Engineer: The target is a bacterial protein, a putative PIN family toxin from a toxin-antitoxin system. Its sequence is: MIRFVPDTNVLASATIVKGSIPHQIIQAWLRGEAELATSPVLLQELYSVLSRPRIQKYQWMTPEEVAELFRLLTRLAILASGERRVQVIAADPADDFVLSAAVETQAHYIVSGDHHLLEVKAYQGGRIVTPGEFIEILKHRRQEG

The starting binder is an antibody Fv: VH: QVQLQQSRAELARPGASVKMSCKASGYSSRYYAMQWVKQRPGQALEWIGYINPHFGIIKNNQKFKDKATLTADKSSSTAYMQLSSLTSDDSAVYYCAREESLGDYWGQGTTLTVSS VL: DIVLTQSPAILSVTPGDSVSLSCRASQSVTFLVHWYQQRSHESPRLLITYLNRRASGIPSRFSGNGSGTDFTLNINSVETEDFGMYFCQQSFSEPLTFGGGTKLEIK

A model of the two together, with the target as the first chain:
């Protein structure tokens, strides 16, 4: 089964635009079409982002639905320990947490729109792809089945 | 305002089965889960499992895998828990709970008494 | 299973006292710890979630802190309505587990 690590913005974007590519990726995960991996530090960052009034103002999900999504992430995702630290992206150390989670969980994909991560292209066996690329990978897997 | 209404107290004999309900009202979220918790008198809470009917997700504590079966009816906003092969150790209060908006929604509890 | 050990088992105080309740996990649960109150003959009520976030409607005299394996619930200036049982819970690993509880009682 395909395993992926989404960055924080991908997860937050799923709550903002109904039917968006990030929202479709979350739905695919919840249908069991891929395994979502993350880490405690990434989840803490996500909780902070989801708690911002600016983000909450524009969410299509109700506050209750956002809380449920977060709970599902804490309960159903594959959690890295967060003990491994990598230092690849000098401009944004938070992106290194995404790489660390992917290495620790042996993820096949890292899903991000962040240009700094995308320029790395691949790290220790994980391919770095956009949300649009990732949803197409999932669609092709379904067709081959 | 959200309310969780649980079915009334049950009295059962050893070896029987019971099915309790937990009905949600005053709320329309489609992305909720219902958790079930056991509490014997004077003892700590035990997590039985949870069900999310929108995504078809059921998670059970392995301790209860042969004891408790969780189901839900989305059309009536009701979650169910069936306890089978009852023994005196199953005598407890059973709560349903919904974790929403940093969740403080618990049912009133259903007391089960198993006696011969 | 992750075991949560609460201490003390019983804490006797006078209203107005400030107290701290301890919860220790058998392994790290990161920030995924929660605190519940249960008054006599009532359902549990969520007080603190995700280590230090007060649930909606919970007074500011309640706070949580800690890290990894050691967690504390603080109650500043205990009020008569605060007497009852307090449980910690972890949601890091399935099965979700609760501590054995601390009974807060009037001295």
């Amino acid at each position: 089964m395909i395993r992926f690590v989404p960055d924080t913005n991908v997860l937050a974007s799923a709550t903002i635009v109904k039917g968006s590519i990030p929202h479709q990726i979350i739905q695919a995960w919840l249908r069991g079409e891929a395994e979502l991996a993350t880490s405690p530090v990434l989840l803490q960052e996500l909780y902070s982002v989801l708690s911002r009034p600016r983000i909450q103002k524009y969410q299509w999900m109700t506050p209750e639905e956002v809380a449920e999504l977060f709970r599902l992430l804490t309960r159903l995702a594959i959690l890295a320990s967060g003990e491994r630290r990598v230092q690849v992206i000098a401009a944004d150390p938070a992106d290194d947490f995404v790489l660390s989670a992917a290495v620790e969980t042996q993820a096949h994909y890292i899903v991000s729109g962040d240009h700094h991560l995308l320029e790395v292209k691949a790290y220790q066996g994980g391919r770095i792809v956009t949300p649009g690329e990732f949803i197409e990978i999932l669609k092709h897997r379904r067709q081959e089945g | 305002q959200v309310q969780l209404q649980q079915s009334r107290a049950e009295l059962a004999r050893p070896g029987a089965s019971v099915k309790m309900s937990c009905k949600a009202s005053g709320y329309s979220s489609r992305y909720y889960a219902m958790q079930w918790v056991k509490q014997r008198p004077g003892q700590a809470l035990e997590w039985i499992g949870y069900i999310n009917p929108h995504f078809g997700i059921i998670k059970n504590n392995q301790k209860f895998k042969d004891k408790a079966t969780l189901t839900a009816d989305k059309s009536s906003s009701t979650a169910y828990m069936q306890l089978s092969s009852l023994t005196s150790d199953d005598s407890a209060v059973y709560y349903c709970a919904r974790e929403e908006s940093l969740g403080d929604y618990w049912g009133q509890g259903t007391t089960l008494t198993v006696s011969s | 299973d992750i075991v949560l050990t609460q201490s003390p088992a019983i804490l006797s105080v006078t209203p107005g006292d400030s107290v701290s309740l301890s919860c220790r996990a058998s392994q790290s649960v990161t920030f995924l710890v929660h605190w519940y109150q249960q008054r006599s003959h009532e359902s549990p009520r969520l007080l603190i979630t995700y280590l230090n976030r007060r649930a909606s409607g919970i007074p500011s005299r309640f706070s949580g802190n800690g890290s990894g394996t050691d967690f504390t619930l603080n109650i500043n200036s205990v009020e008569t309505e605060d007497f009852g049982m307090y449980f910690c819970q972890q949601s890091f690993s399935e099965p979700l587990t609760f501590g054995g509880g601390t009974k807060l009682e009037i001295k």

What is the site like?

Analyst: It is helical, with hydrophobic patches around L43, Y47 and F70 and around L30, L72 and L76, plus a charged stretch including E64, E68, R71 and R75. Target residues have no prefix, while H: and L: mark the binder's heavy and light chains, each numbered sequentially. All the structures and binding effects here are predicted, not measured.

Engineer: The first trial is L:R53N + L:E94S. How does it compare with the start?

Analyst: It comes out behind in the prediction, so the start remains the running best. In CDR-L2, asparagine still rests against Y47, as the arginine does. In CDR-L3, serine loses the glutamate's faint contact with R75. Removing a negative charge near that arginine may cost something, but the two effects can't be separated.

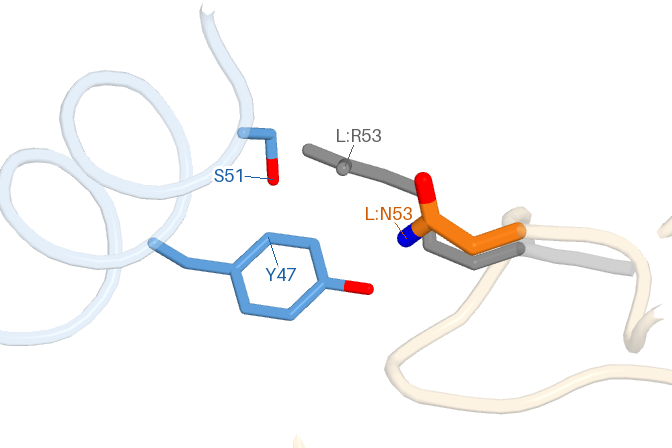
L:R53N is shown near Y47 and S51, with the old side chain gray, the new one orange and target residues blue. Throughout, dashed lines are the polar contacts of just the one model drawn; the discussion ignores those that don't recur across predictions.

Engineer: What about H:Y50L + L:F31T + L:L32D?

Analyst: That falls far behind in the prediction and is dropped. In the starting CDR-L1, L:F31 nestles among P40, L43, Q44 and F70, and L:L32 meets T74. H:Y50 in CDR-H2 only grazes R71 and L72. The variant can't be placed reliably, so its contacts are unknown. A small polar residue and an acid plausibly suit that largely hydrophobic patch poorly.

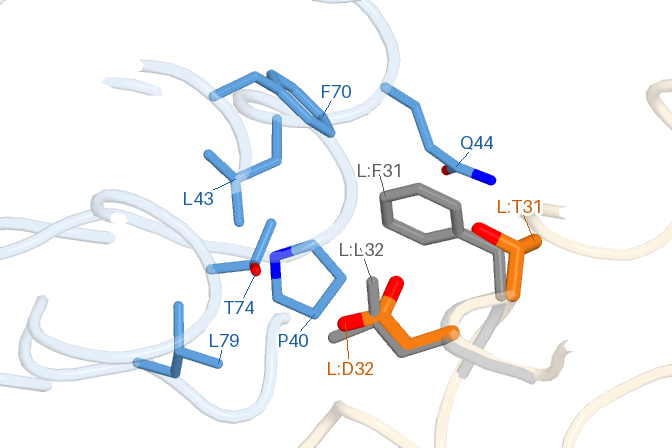
L:F31T + L:L32D is overlaid on the earlier pose, near P40, L43, Q44, F70 and T74.

Engineer: How does H:A33F + H:F55Y + L:S93G fare?

Analyst: It comes out ahead in the prediction, and all three changes carry forward. In CDR-H1, alanine hardly reaches E68 and R71, whereas phenylalanine lies against both, plus L72 and R75. H:Y50 also gains contact with R75. H:Y55 in CDR-H2 keeps the old ring's contacts with L30 and L72, and position 93 in CDR-L3 has no lasting contact either way. The likeliest contributor is H:F33 filling space along the leucine and the arginines' long side chains, though this trial doesn't isolate it.

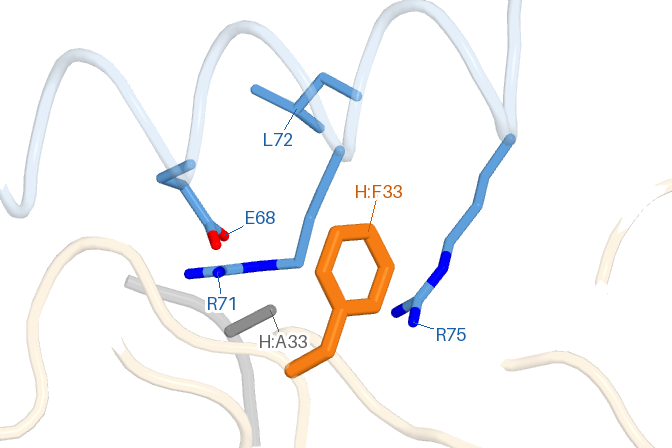
H:A33F is shown with E68, R71, L72 and R75.

Engineer: And H:Y31H, also in CDR-H1?

Analyst: The prediction puts it ahead, making it the running best. Tyrosine leans on E65 and E68, and histidine keeps those contacts while hydrogen bonding to both. H:Y27 also picks up E64, and H:Y55 picks up E68. A compact ring with nitrogen donors seems to suit this acidic spot.

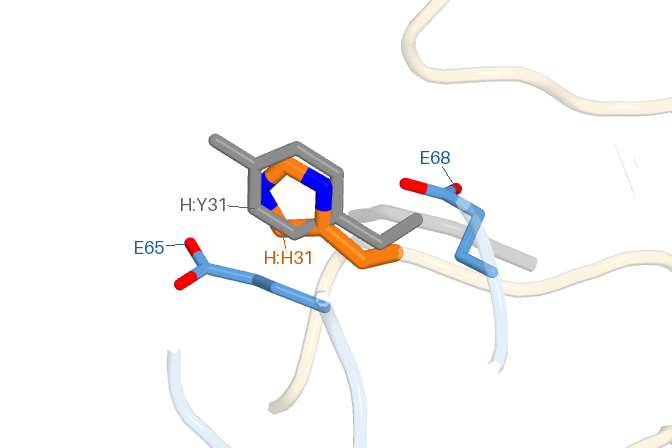
H:Y31H is shown beside E65 and E68.

Engineer: What happens with L:L32F + L:R53N?

Analyst: The pair lands behind in the prediction and isn't kept. Phenylalanine retains leucine's contact with T74 and reaches L43, but asparagine only skims Y47, where arginine sits snugly. The binder shifts: H:Y55 gains L76, and L:F31 and L:Y50 gain interactions with Y47, while H:H31 loses E65 and H:Y27 loses E64. Either change could be responsible for the setback.

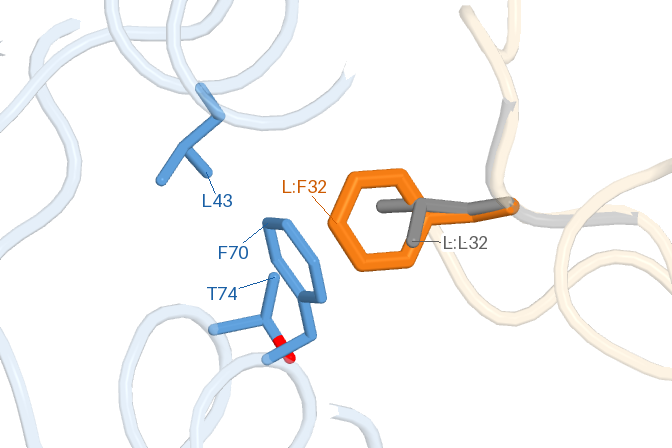
L:L32F is shown with L43, F70 and T74, with the old binder overlaid on the new pose.

Engineer: What does L:S91V do in CDR-L3?

Analyst: It comes out behind in the prediction, so serine stays. Serine has no persistent target contact, and valine just brushes T74. Elsewhere, H:L102 gains P63, but H:H31 again loses E65 and H:Y27 loses E64. The branched side chain may disturb how the loops sit, since its own contact explains little.

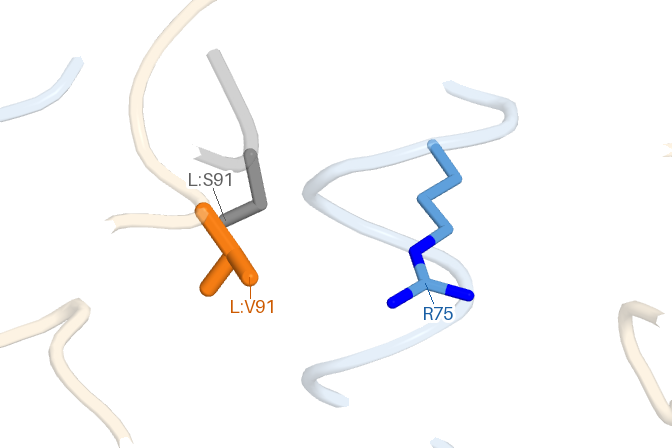
L:S91V is shown near R75.

Engineer: How about H:S101G + L:L32F + L:R53N?

Analyst: It comes out about level in the prediction, and the running best stands. In CDR-H3, serine touches P63, whereas glycine makes backbone hydrogen bonds to E68 and R71. As before, L:F32 reaches L43 and T74, and L:N53 scarcely meets Y47. The pose shifts, bringing H:L102 against P63 and E64. Since the light-chain pair alone falls behind, glycine appears to offset its cost.

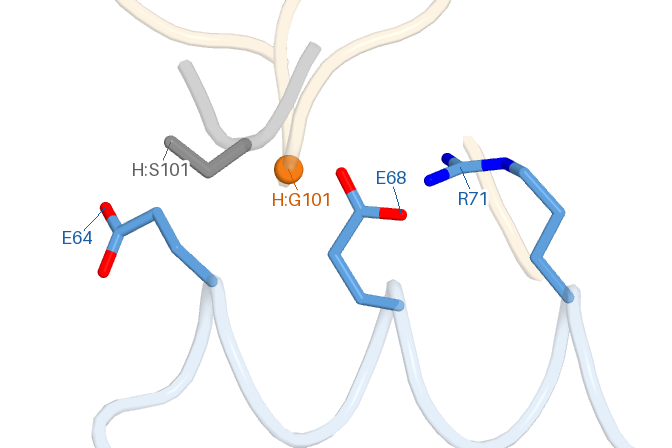
H:S101G is shown with E64, E68 and R71, with the old binder overlaid on the new pose.

Engineer: And H:S101G + L:V29I?

Analyst: This one moves ahead in the prediction, and both changes join the running best. Glycine again trades the P63 contact for backbone bonds to E68 and R71, perhaps because its flexibility lets the loop settle closer to the helix. In the shifted pose, H:L102 gains P63 and E64, and H:Y55 gains L76. H:H31 loses E65 and H:Y27 loses E64 here too, so those contacts look dispensable. Position 29 in CDR-L1 makes no stable target contact as either residue, although an indirect contribution is possible.

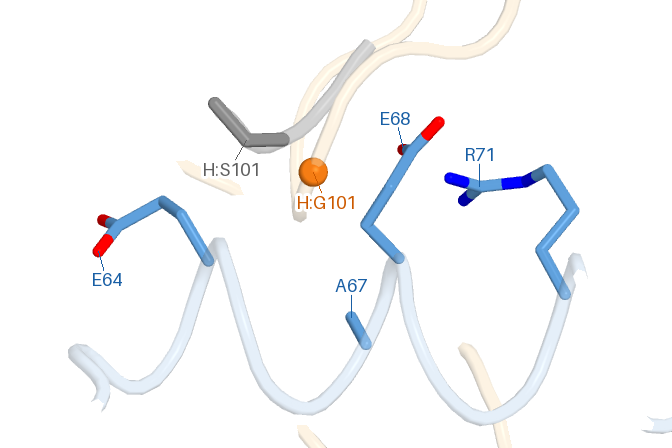
H:S101G is shown with E64, A67, E68 and R71, with the old binder overlaid on the new pose.

Engineer: Where does H:F33M land?

Analyst: Far behind in the prediction, so phenylalanine stays. The ring covers R71, L72 and R75. Methionine keeps R75 and reaches L76 but lets go of the other two, although H:H31 now touches L72. This single change suggests that hydrophobicity alone isn't enough, and that a broad, flat ring fits better than a flexible chain.

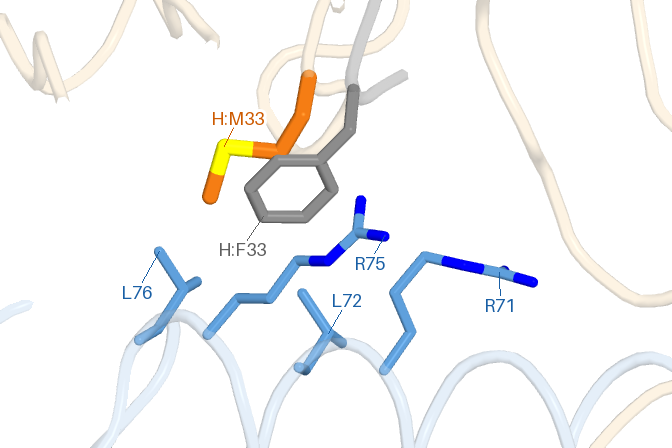
H:F33M is shown with R71, L72, R75 and L76.

Engineer: What about L:S56G in CDR-L2?

Analyst: The prediction has it roughly level, and it isn't adopted. Serine has only a glancing contact with E64, and glycine has none that lasts. This position at the edge seems to contribute little.

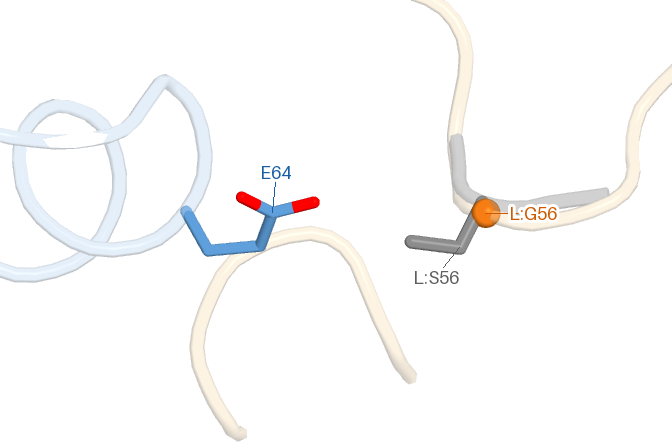
L:S56G is shown near E64.

Engineer: How does L:F31I + L:L51A + L:R53K compare?

Analyst: It comes out far behind in the prediction and is discarded. In the running best, L:F31 spans L43, Q44, Y47 and F70, but isoleucine holds only Y47. In CDR-L2, alanine loses leucine's contact with Y47, and lysine rests on Y47 in place of arginine's hydrogen bond to S51. A new bond from L:S67 to Q44 evidently doesn't compensate. Thinner coverage of the hydrophobic patch is a plausible cause, though no single change can be blamed.

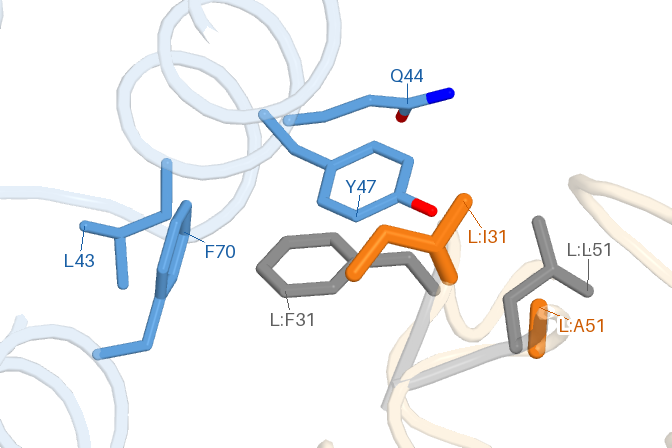
L:F31I + L:L51A is shown with L43, Q44, Y47 and F70.

Engineer: And H:F33K + H:Y55S?

Analyst: That also ends far behind in the prediction, leaving the running best unchanged. It removes the ring lying on R71, L72 and R75 and the ring covering L30, L72 and L76. No dependable pose emerges, so the explanation rests on chemistry: lysine would bring positive charge near the arginines, and serine would leave the leucines poorly covered.

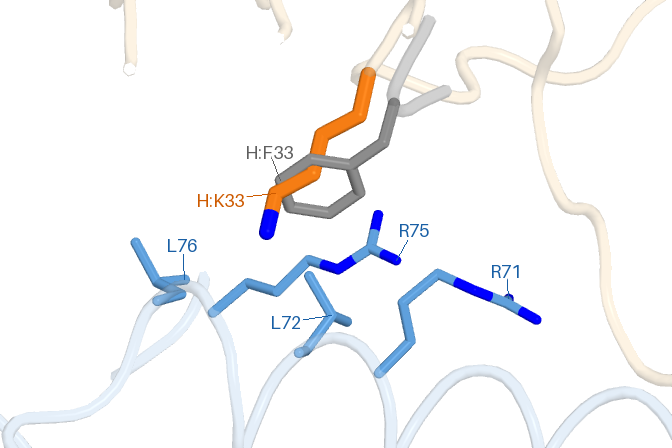
H:F33K is overlaid on the earlier pose, near R71, L72, R75 and L76.

Engineer: What does H:E100D do in CDR-H3?

Analyst: It finishes about even in the prediction, and glutamate is retained. Glutamate only grazes E68 and R71. The shorter aspartate sits close to the like-charged E68, while H:R30 gains contact with that residue. Any repulsion is apparently small or offset.

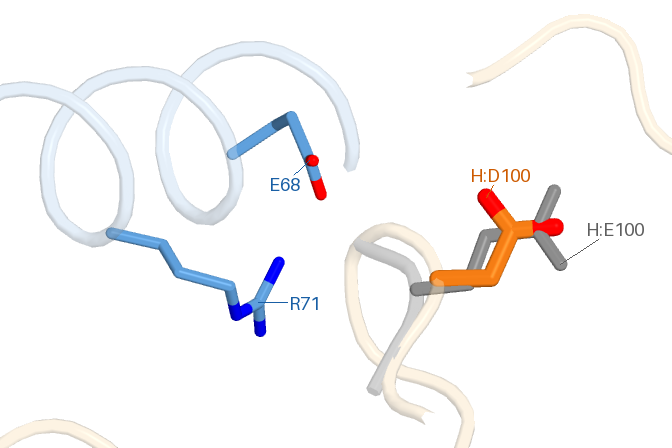
H:E100D is shown with E68 and R71.

Engineer: How about L:L51M?

Analyst: It comes out about level in the prediction, so leucine stays. Both side chains lie against Y47, suggesting that either flexible hydrophobic residue serves here. L:T30 gains contact with Q44, while L:R53 loses its bond to S51.

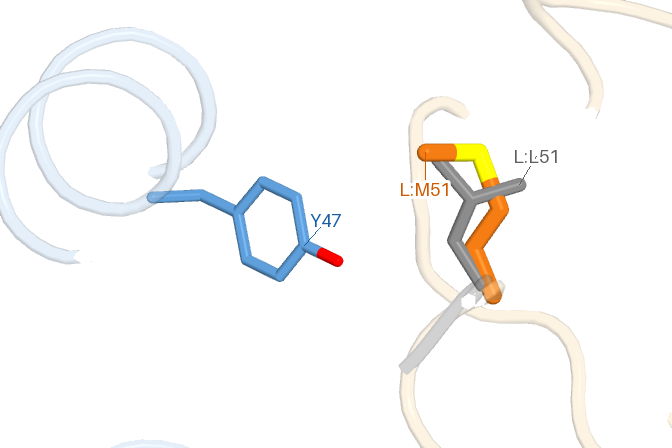
L:L51M is shown beside Y47.

Engineer: Which design is best overall?

Analyst: The one carrying H:Y31H + H:A33F + H:F55Y + H:S101G + L:V29I + L:S93G. It comes out far ahead of the start in the prediction, with a confidently modelled interface. Its sequence is: VH: QVQLQQSRAELARPGASVKMSCKASGYSSRHYFMQWVKQRPGQALEWIGYINPHYGIIKNNQKFKDKATLTADKSSSTAYMQLSSLTSDDSAVYYCAREEGLGDYWGQGTTLTVSS VL: DIVLTQSPAILSVTPGDSVSLSCRASQSITFLVHWYQQRSHESPRLLITYLNRRASGIPSRFSGNGSGTDFTLNINSVETEDFGMYFCQQSFGEPLTFGGGTKLEIK

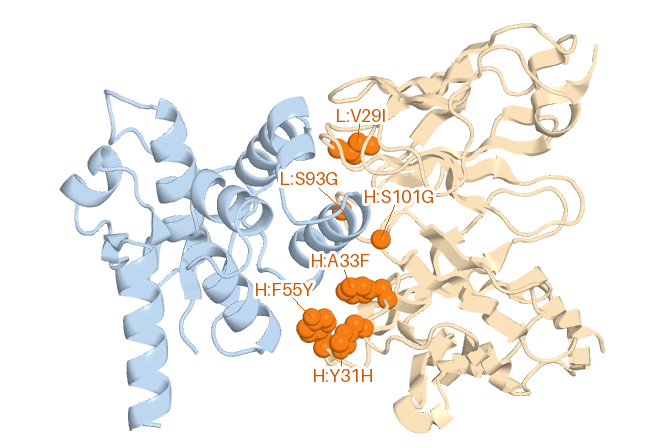
The whole final complex is shown with the target pale blue, the binder pale orange and the side chains that differ from the start as orange spheres.

Engineer: So what does this target want from a binder?

Analyst: The predictions favor aromatic rings across its helices. The clearest case is H:F33 on R71, L72 and R75. Combined changes also point to H:Y55 on the leucine patch and L:F31 on L43, Y47 and F70. They favor glycine at H:101, whose backbone bonds to E68 and R71, and a hydrophobic side chain at L:51 against Y47. Histidine is preferred to tyrosine at H:31, though that comparison precedes the pose shift. The modelled interface also includes the H:E99 salt bridge to R75 and L:Y50 against A67 and F70, neither of which is varied.

The predictions argue against methionine at H:33, valine at L:91, and combinations that swap the main rings for smaller or charged residues. No variant replacing L:R53 or L:L32 comes out ahead, so keeping both is the cautious choice, although neither is changed alone.